# Shaping a minibinder against nitrite reductase

The starting design is a 63-residue minibinder that sets two helices, a loop and its tail against nitrite reductase (NO-forming) from Bacteroidota. All structures and outcomes here are predictions, not laboratory measurements.

Target sequence, possibly one domain of the enzyme: MKQPLITSFCFLAMFSCQPKAEKESIANGKEVYITNCISCHQPDGQGIEGIYPSLLKSDDITRSQTERTVTLIQFGSGFEGGMKPIMLTDKEITDVINYIQNTWQNKAPFLTKTELKQF

Starting binder: SEYWRIVRLFQRLARRAGRPFKKTAEAIAAFLASGPPISDEERAALRRLAREVPAHEEEDRRW

The predicted pose of the binder on its target:
Amino acid sequence: MKQPLITSFCFLAMFSCQPKAEKESIANGKEVYITNCISCHQPDGQGIEGIYPSLLKSDDITRSQTERTVTLIQFGSGFEGGMKPIMLTDKEITDVINYIQNTWQNKAPFLTKTELKQF
Amino acid sequence: SEYWRIVRLFQRLARRAGRPFKKTAEAIAAFLASGPPISDEERAALRRLAREVPAHEEEDRRW
Repeated sequence: MKQPLITSFCFLAMFSCQPKAEKESIANGKEVYITNCISCHQPDGQGIEGIYPSLLKSDDITRSQTERTVTLIQFGSGFEGGMKPIMLTDKEITDVINYIQNTWQNKAPFLTKTELKQF
Repeated sequence: SEYWRIVRLFQRLARRAGRPFKKTAEAIAAFLASGPPISDEERAALRRLAREVPAHEEEDRRW
């Protein structure tokens, strides 16, 4: 009985908090998406063929792809006529990423604000 | 990833210098040639970025 009580308590507390935080982030992110993204990328995330690219991915989204999306939001694409930067707080970026990356067919690990700041 | 970390470094340096962020080899080379002084480590990173950007360009221009 050397470690199970303490380990189990910490694991259970962490597990219980994580699902609620993820649901709240996704819900807040949907509001950010409606305000800032939906006019181009559309309610279904598919964009407009030839004009605005789809946000949908067929494979699990990698950390590198998440970093790319954060960069696009913060700084734009870096090309003439491309996506412009969107002025959002770190919380709003975190939340909209979690919405985009876990809605429709998309699946990605949950992004935290702490992780975003390390980008 | 290392690539996106250096892209973000370039954006921060460009913003500090009052320059637009353009993710092309030409814009990075122009920044290296005529931008403000930066550390040797930052300069080496931007030179690597300029070499790597063309491999990302076709996809990135869709955005």

In binder helix 1, Trp4 rests on target Glu67, Arg68 and Thr71, while Arg8, Gln11 and Arg15 gather around target Phe75. The binder loop from Phe21 to Thr24 follows target Gly78, Phe79 and Glu80. Helix 3 also meets target Phe79, and the binder's terminal Trp63 nestles among target His41, Pro53, Leu55, Arg68, Leu72 and Met83.

Each trial alters the parent sequence, meaning the best design so far. Residues belong to the binder unless marked as the target's.

## Helix 1 and the adjoining loop

What does Phe10Tyr + Lys23His do? It outperforms the start in silico and becomes the parent sequence. Position 10 has no lasting target contact with either ring. His23 gives up lysine's backbone hydrogen bond to target Gly78 and only grazes target Ser77 and Phe79. The contacts do not explain the gain, and neither substitution can be credited alone.

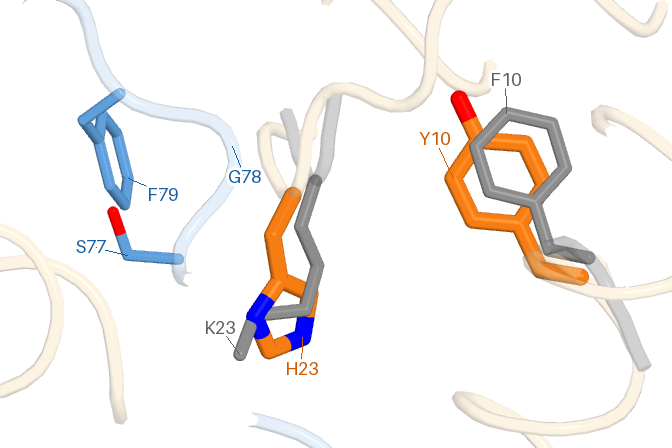
Phe10Tyr + Lys23His, with old side chains in gray, new ones in orange, and target Ser77, Gly78 and Phe79 in blue. Dashes in these pictures mark polar contacts in a single prediction; the discussion ignores those that don't recur across predictions.

How does Arg15Gln fare? Predicted binding is reduced, so Arg15 stays. Arginine lies against target Phe75, whereas the shorter glutamine hardly reaches it, suggesting that coverage of this ring matters.

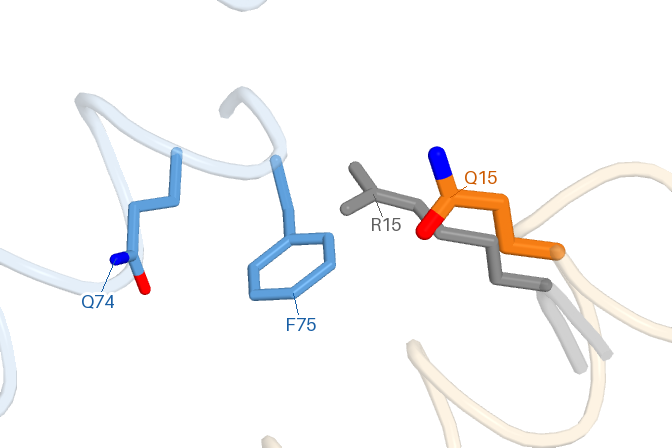
Arg15Gln with target Gln74 and Phe75.

What follows from Phe21Leu? The result is a large predicted gain, and Leu21 is carried forward. Phenylalanine rests on target Gly78, but leucine settles against target Phe75. Arg12 also reaches that ring, and Lys22 comes to lie along target Gly78 and Phe79. The smaller, branched side chain may let helix and loop close more snugly around the target.

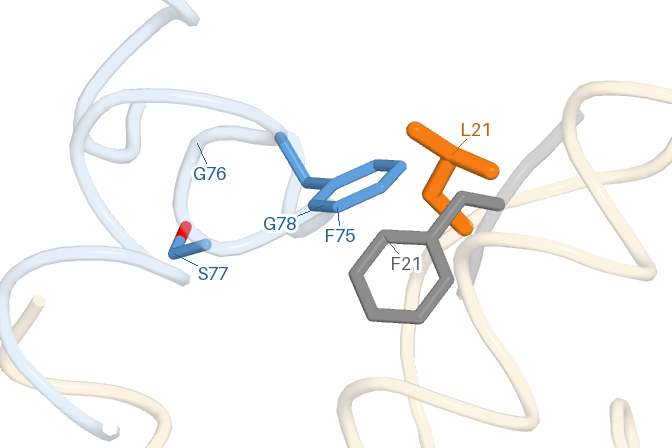
Phe21Leu with the target segment from Phe75 to Gly78.

What is the effect of Arg12Val? Predicted binding is essentially unchanged, and the parent sequence keeps Arg12. Both side chains touch target Phe75, so nonpolar contact may suffice here. The salt bridge from Lys22 to target Glu80 disappears without an evident net cost.

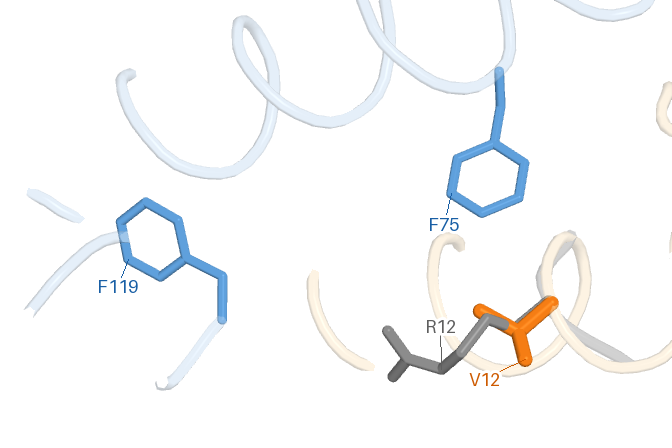
Arg12Val with target Phe75 and Phe119.

## The end of helix 3

What happens with Arg62Glu? It is expected to reduce affinity sharply and is dropped. Arg62 only brushes target Pro53, yet the variant cannot be placed reliably on the target. Charge reversal may be responsible, but so slight a contact explains little.

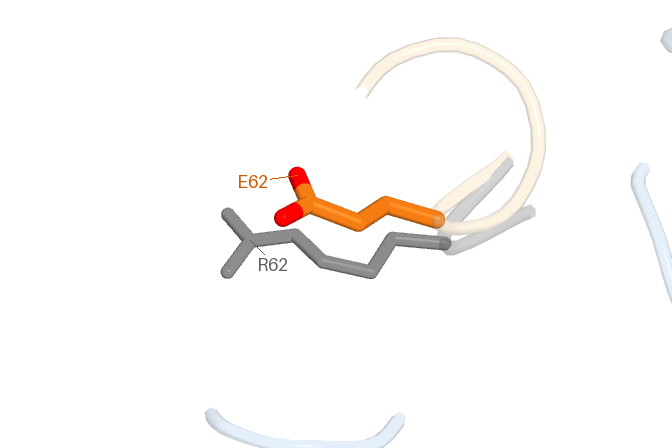
Arg62Glu, with no target residue near enough to draw.

## The binder loop and its neighbors

How does Arg15Lys + Leu21Gly compare with the parent sequence? It underperforms by a wide margin in silico. Lys15 loses arginine's hydrogen bond to the backbone of target Gln74, and neither new residue covers target Phe75. Glycine may also loosen the loop, though the effects of the two substitutions cannot be separated.

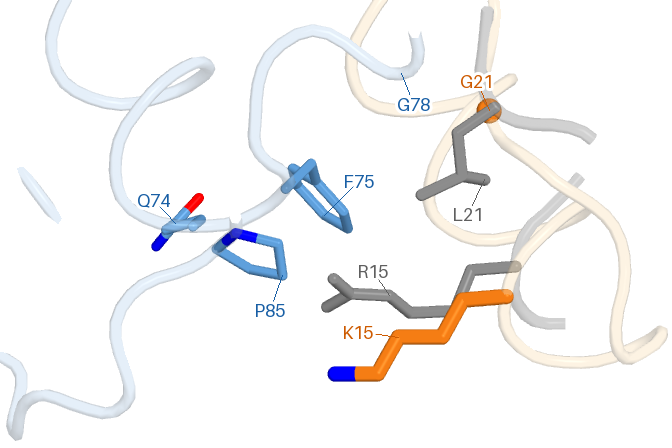
Arg15Lys + Leu21Gly with target Gln74, Phe75, Gly78 and Pro85.

What does His23Asn bring? It brings a large predicted loss. In the current parent sequence, His23 leans on target Phe79. Asparagine trades this for a backbone hydrogen bond to target Gly78, while Leu21 leaves target Phe75. The new bond apparently cannot make up for the lost packing.

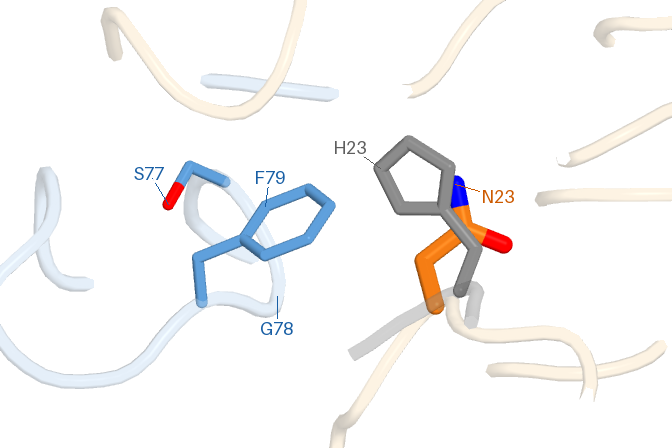
His23Asn with target Ser77, Gly78 and Phe79.

Where does Lys22Glu lead? It is predicted to diminish binding greatly. Glutamate still touches target Phe79 but loses contact with target Gly78 and cannot form lysine's salt bridge to target Glu80. Leu21 also slips off target Phe75, perhaps because repulsion between the acids shifts the loop.

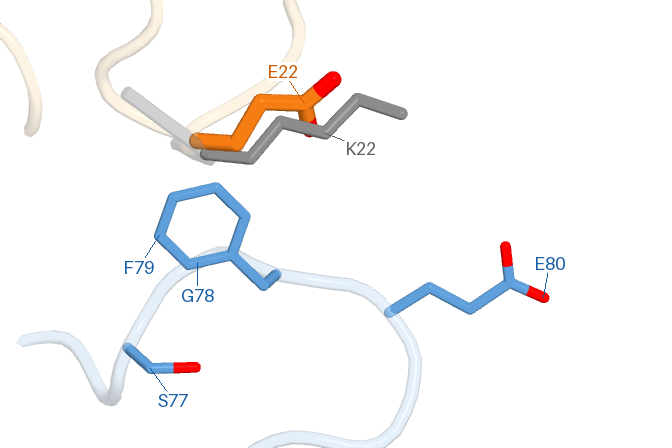
Lys22Glu with the target segment from Ser77 to Glu80.

What about Leu21Phe + Asp60His? Predicted binding falls steeply, and no dependable bound arrangement emerges. The pair undoes the favorable leucine substitution and removes an acid that only skims target Phe79 in the parent sequence. The reversion plausibly contributes, but the effect of His60 is not isolated.

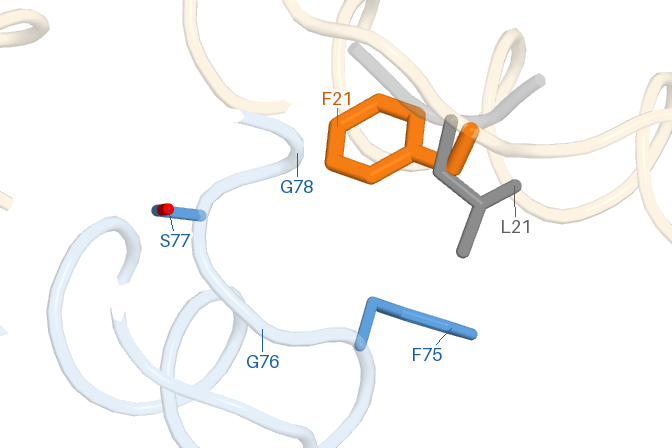
Leu21Phe with the target segment from Phe75 to Gly78.

How does the design respond to Lys22Gln? Expected affinity is much reduced. Glutamine stays against target Gly78 and Phe79 and hydrogen-bonds to the glycine's backbone. However, the salt bridge is gone, as are Leu21's contact with target Phe75 and Arg15's bond to target Gln74. Since glutamine is neutral, repulsion cannot be the whole explanation at this position.

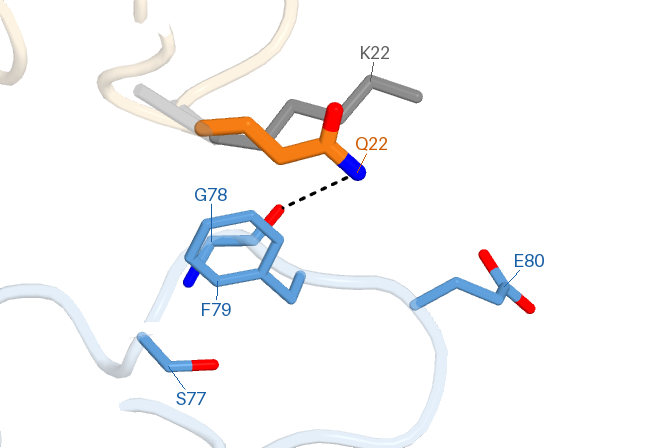
Lys22Gln with target Gly78, Phe79 and Glu80.

What comes of Lys22Val + His23Phe? The pair underperforms heavily in silico. It replaces residues that lie along target Gly78, Phe79 and Glu80 with hydrophobic ones. The variant's placement is too uncertain to trace new contacts or blame either substitution.

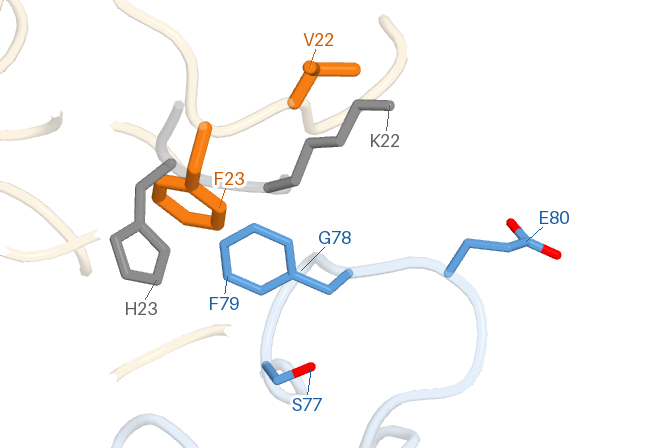
Lys22Val + His23Phe with the target segment from Ser77 to Glu80.

What does Lys22Ile do? It causes a large predicted loss. Isoleucine preserves contact with target Gly78 and Phe79, but like glutamate and glutamine it loses both the salt bridge and Leu21's hold on target Phe75. Because Arg12Val sheds the bridge without a predicted penalty, lysine may matter more for how the loop positions Leu21.

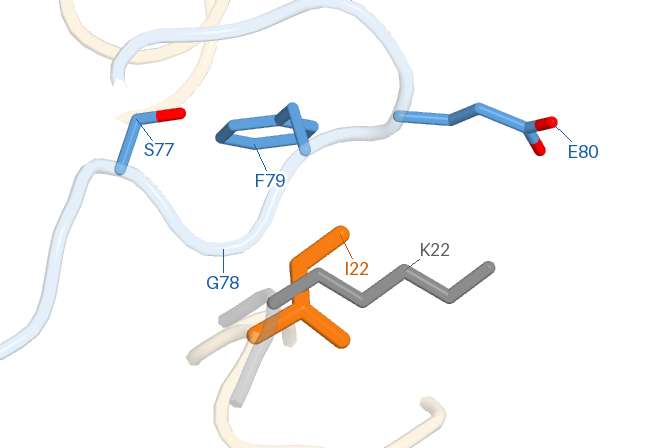
Lys22Ile with target Gly78, Phe79 and Glu80.

## Both helices and the loop around target Phe75 and Phe79

How does Glu59Arg turn out? Predicted binding is strongly reduced, with no trustworthy placement of the binder. Glu59 makes only glancing contact with target Arg68. An arginine here might repel that residue or disturb helix 3, but the contacts do not settle the cause.

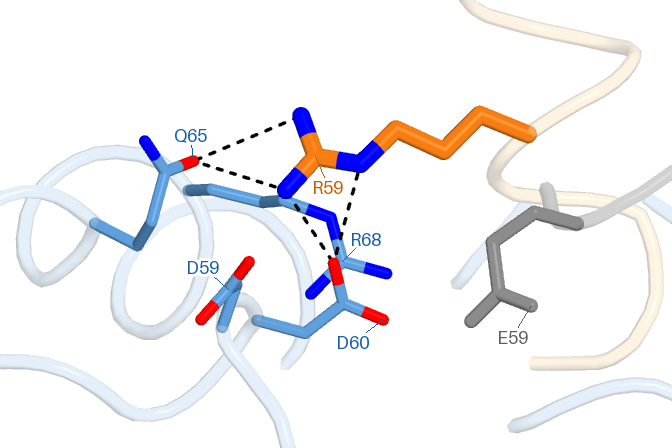
Binder Glu59Arg with target Asp59, Asp60, Gln65 and Arg68.

What results from Gln11Glu + Arg15Glu? The pair is expected to reduce affinity greatly, and its bound position is unresolved. Both original residues touch target Phe75, and Arg15 donates a hydrogen bond to the backbone of target Gln74. Charged glutamate cannot donate that bond, and acids probably make poor neighbors for the aromatic face.

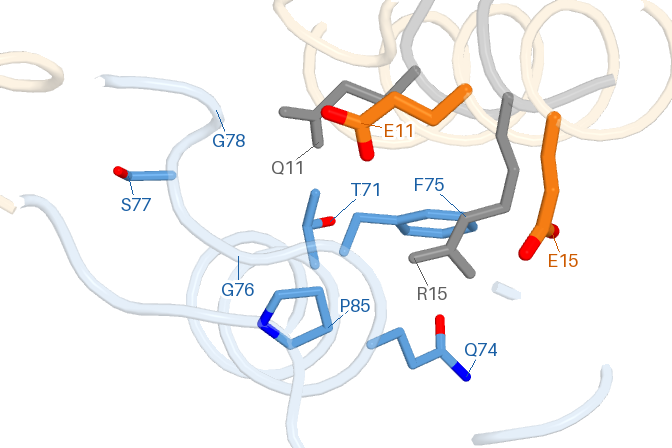
Gln11Glu + Arg15Glu with nearby target residues, including Thr71, Gln74 and Phe75.

How does His23Leu fare? It underperforms the parent sequence in silico. Leucine makes only marginal contact with target Ser77 and Phe79. As with asparagine, Arg8 loses its hydrogen bond to target Gln74, and Lys22 leaves target Gly78. Histidine's flat, polar ring may seat the loop better than either replacement.

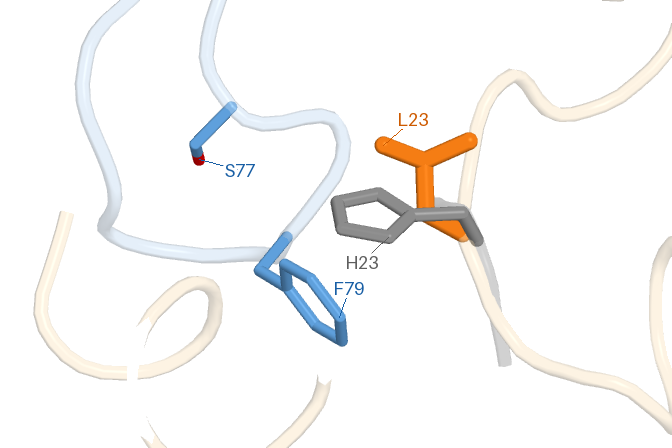
His23Leu with target Ser77 and Phe79.

What is the effect of Arg8Glu? A large predicted loss follows, and the variant finds no convincing position on the target. Arg8 stretches across target Glu67, Thr71, Phe75 and Phe119 and hydrogen-bonds to target Thr71 and Gln74. The shorter glutamate probably cannot sustain this network and may repel target Glu67.

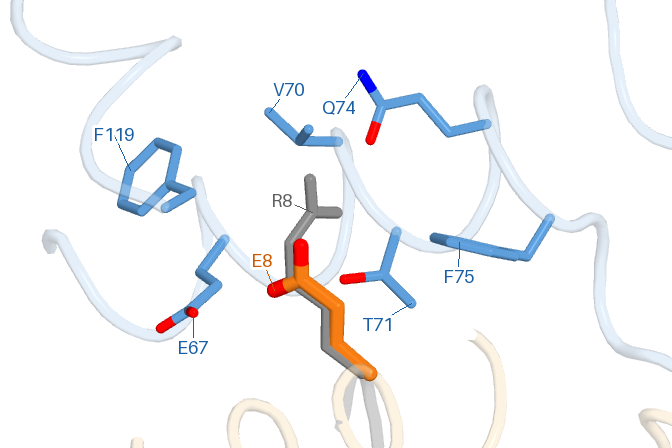
Arg8Glu, with the variant laid onto the parent sequence's pose, beside target Glu67, Thr71, Gln74, Phe75 and Phe119.

What happens with Arg61Leu? It is predicted to diminish binding severely. Arg61 lies against target Phe79, while the leucine variant cannot be positioned with confidence. Arginine's reach and flat, charged tip may suit the ring in a way that a short hydrophobic side chain does not.

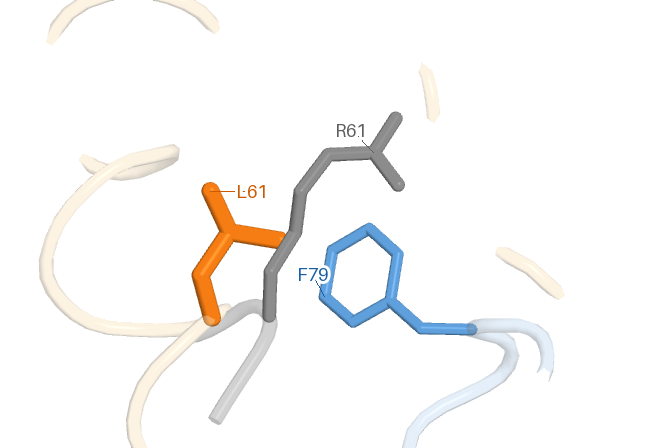
Arg61Leu with target Phe79.

What does Gln11Tyr bring? It is expected to enhance affinity and joins the parent sequence. Tyrosine keeps glutamine's contact with target Phe75 and extends to target Thr71, so its broad ring probably covers that helix more fully. The loop adjusts too: His23 gains a backbone hydrogen bond to target Gly78, while Lys22 eases away from target Gly78 and Phe79.

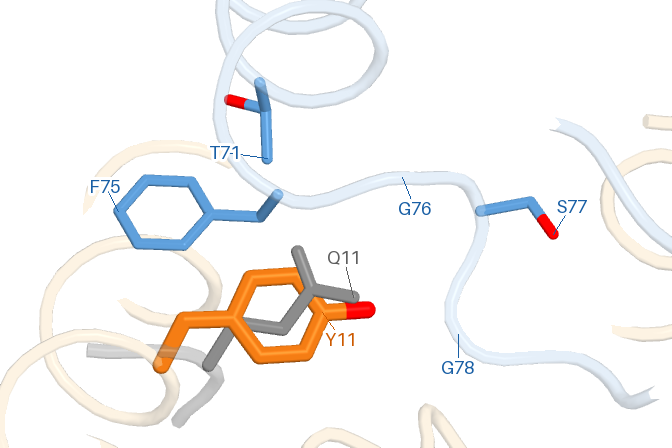
Gln11Tyr with target Thr71 and the target segment from Phe75 to Gly78.

How does Leu21Pro + Lys22Glu compare? Predicted binding is reduced, and the pair is not kept. Proline gives up target Phe75 and only grazes target Gly78, as position 22 does both before and after. Tyr11 gains a hydrogen bond to the backbone of target Ser77. The lost leucine packing is a plausible cause, though either substitution could contribute.

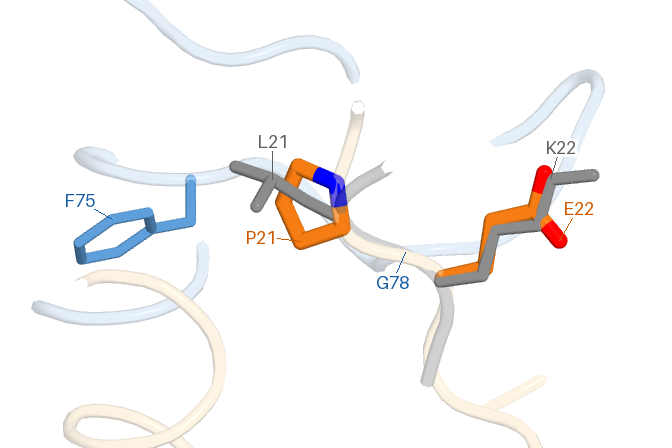
Leu21Pro + Lys22Glu with target Phe75 and Gly78.

## The whole interface

The best design carries Phe10Tyr + Gln11Tyr + Phe21Leu + Lys23His. It far outperforms the start in silico, and its interface is predicted with confidence.

Final binder: SEYWRIVRLYYRLARRAGRPLKHTAEAIAAFLASGPPISDEERAALRRLAREVPAHEEEDRRW

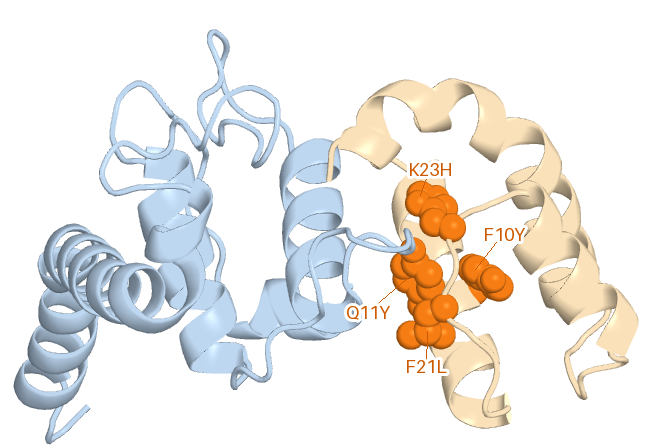
The final complex, with the target in pale blue, the binder in pale orange and side chains that differ from the start as orange spheres.

The predictions favor a binder that surrounds target Phe75 and Phe79. Around target Phe75, they favor leucine at binder position 21, tyrosine at 11 and long, hydrogen-bonding arginines at 8 and 15, while position 12 accepts arginine or valine. Around target Phe79, they favor histidine at 23 and arginine at 61, with lysine at 22 possibly helping to set the loop. Trp4 and Trp63 supply broad contacts in both the starting and final designs, although no trial tests them.

The predictions argue against acids at binder positions 8, 22 and 62 or at 11 and 15 together, against arginine at 59, and against loop changes that pull Leu21 off target Phe75. In these trials, an added backbone hydrogen bond does not rescue predicted binding once that packing is lost.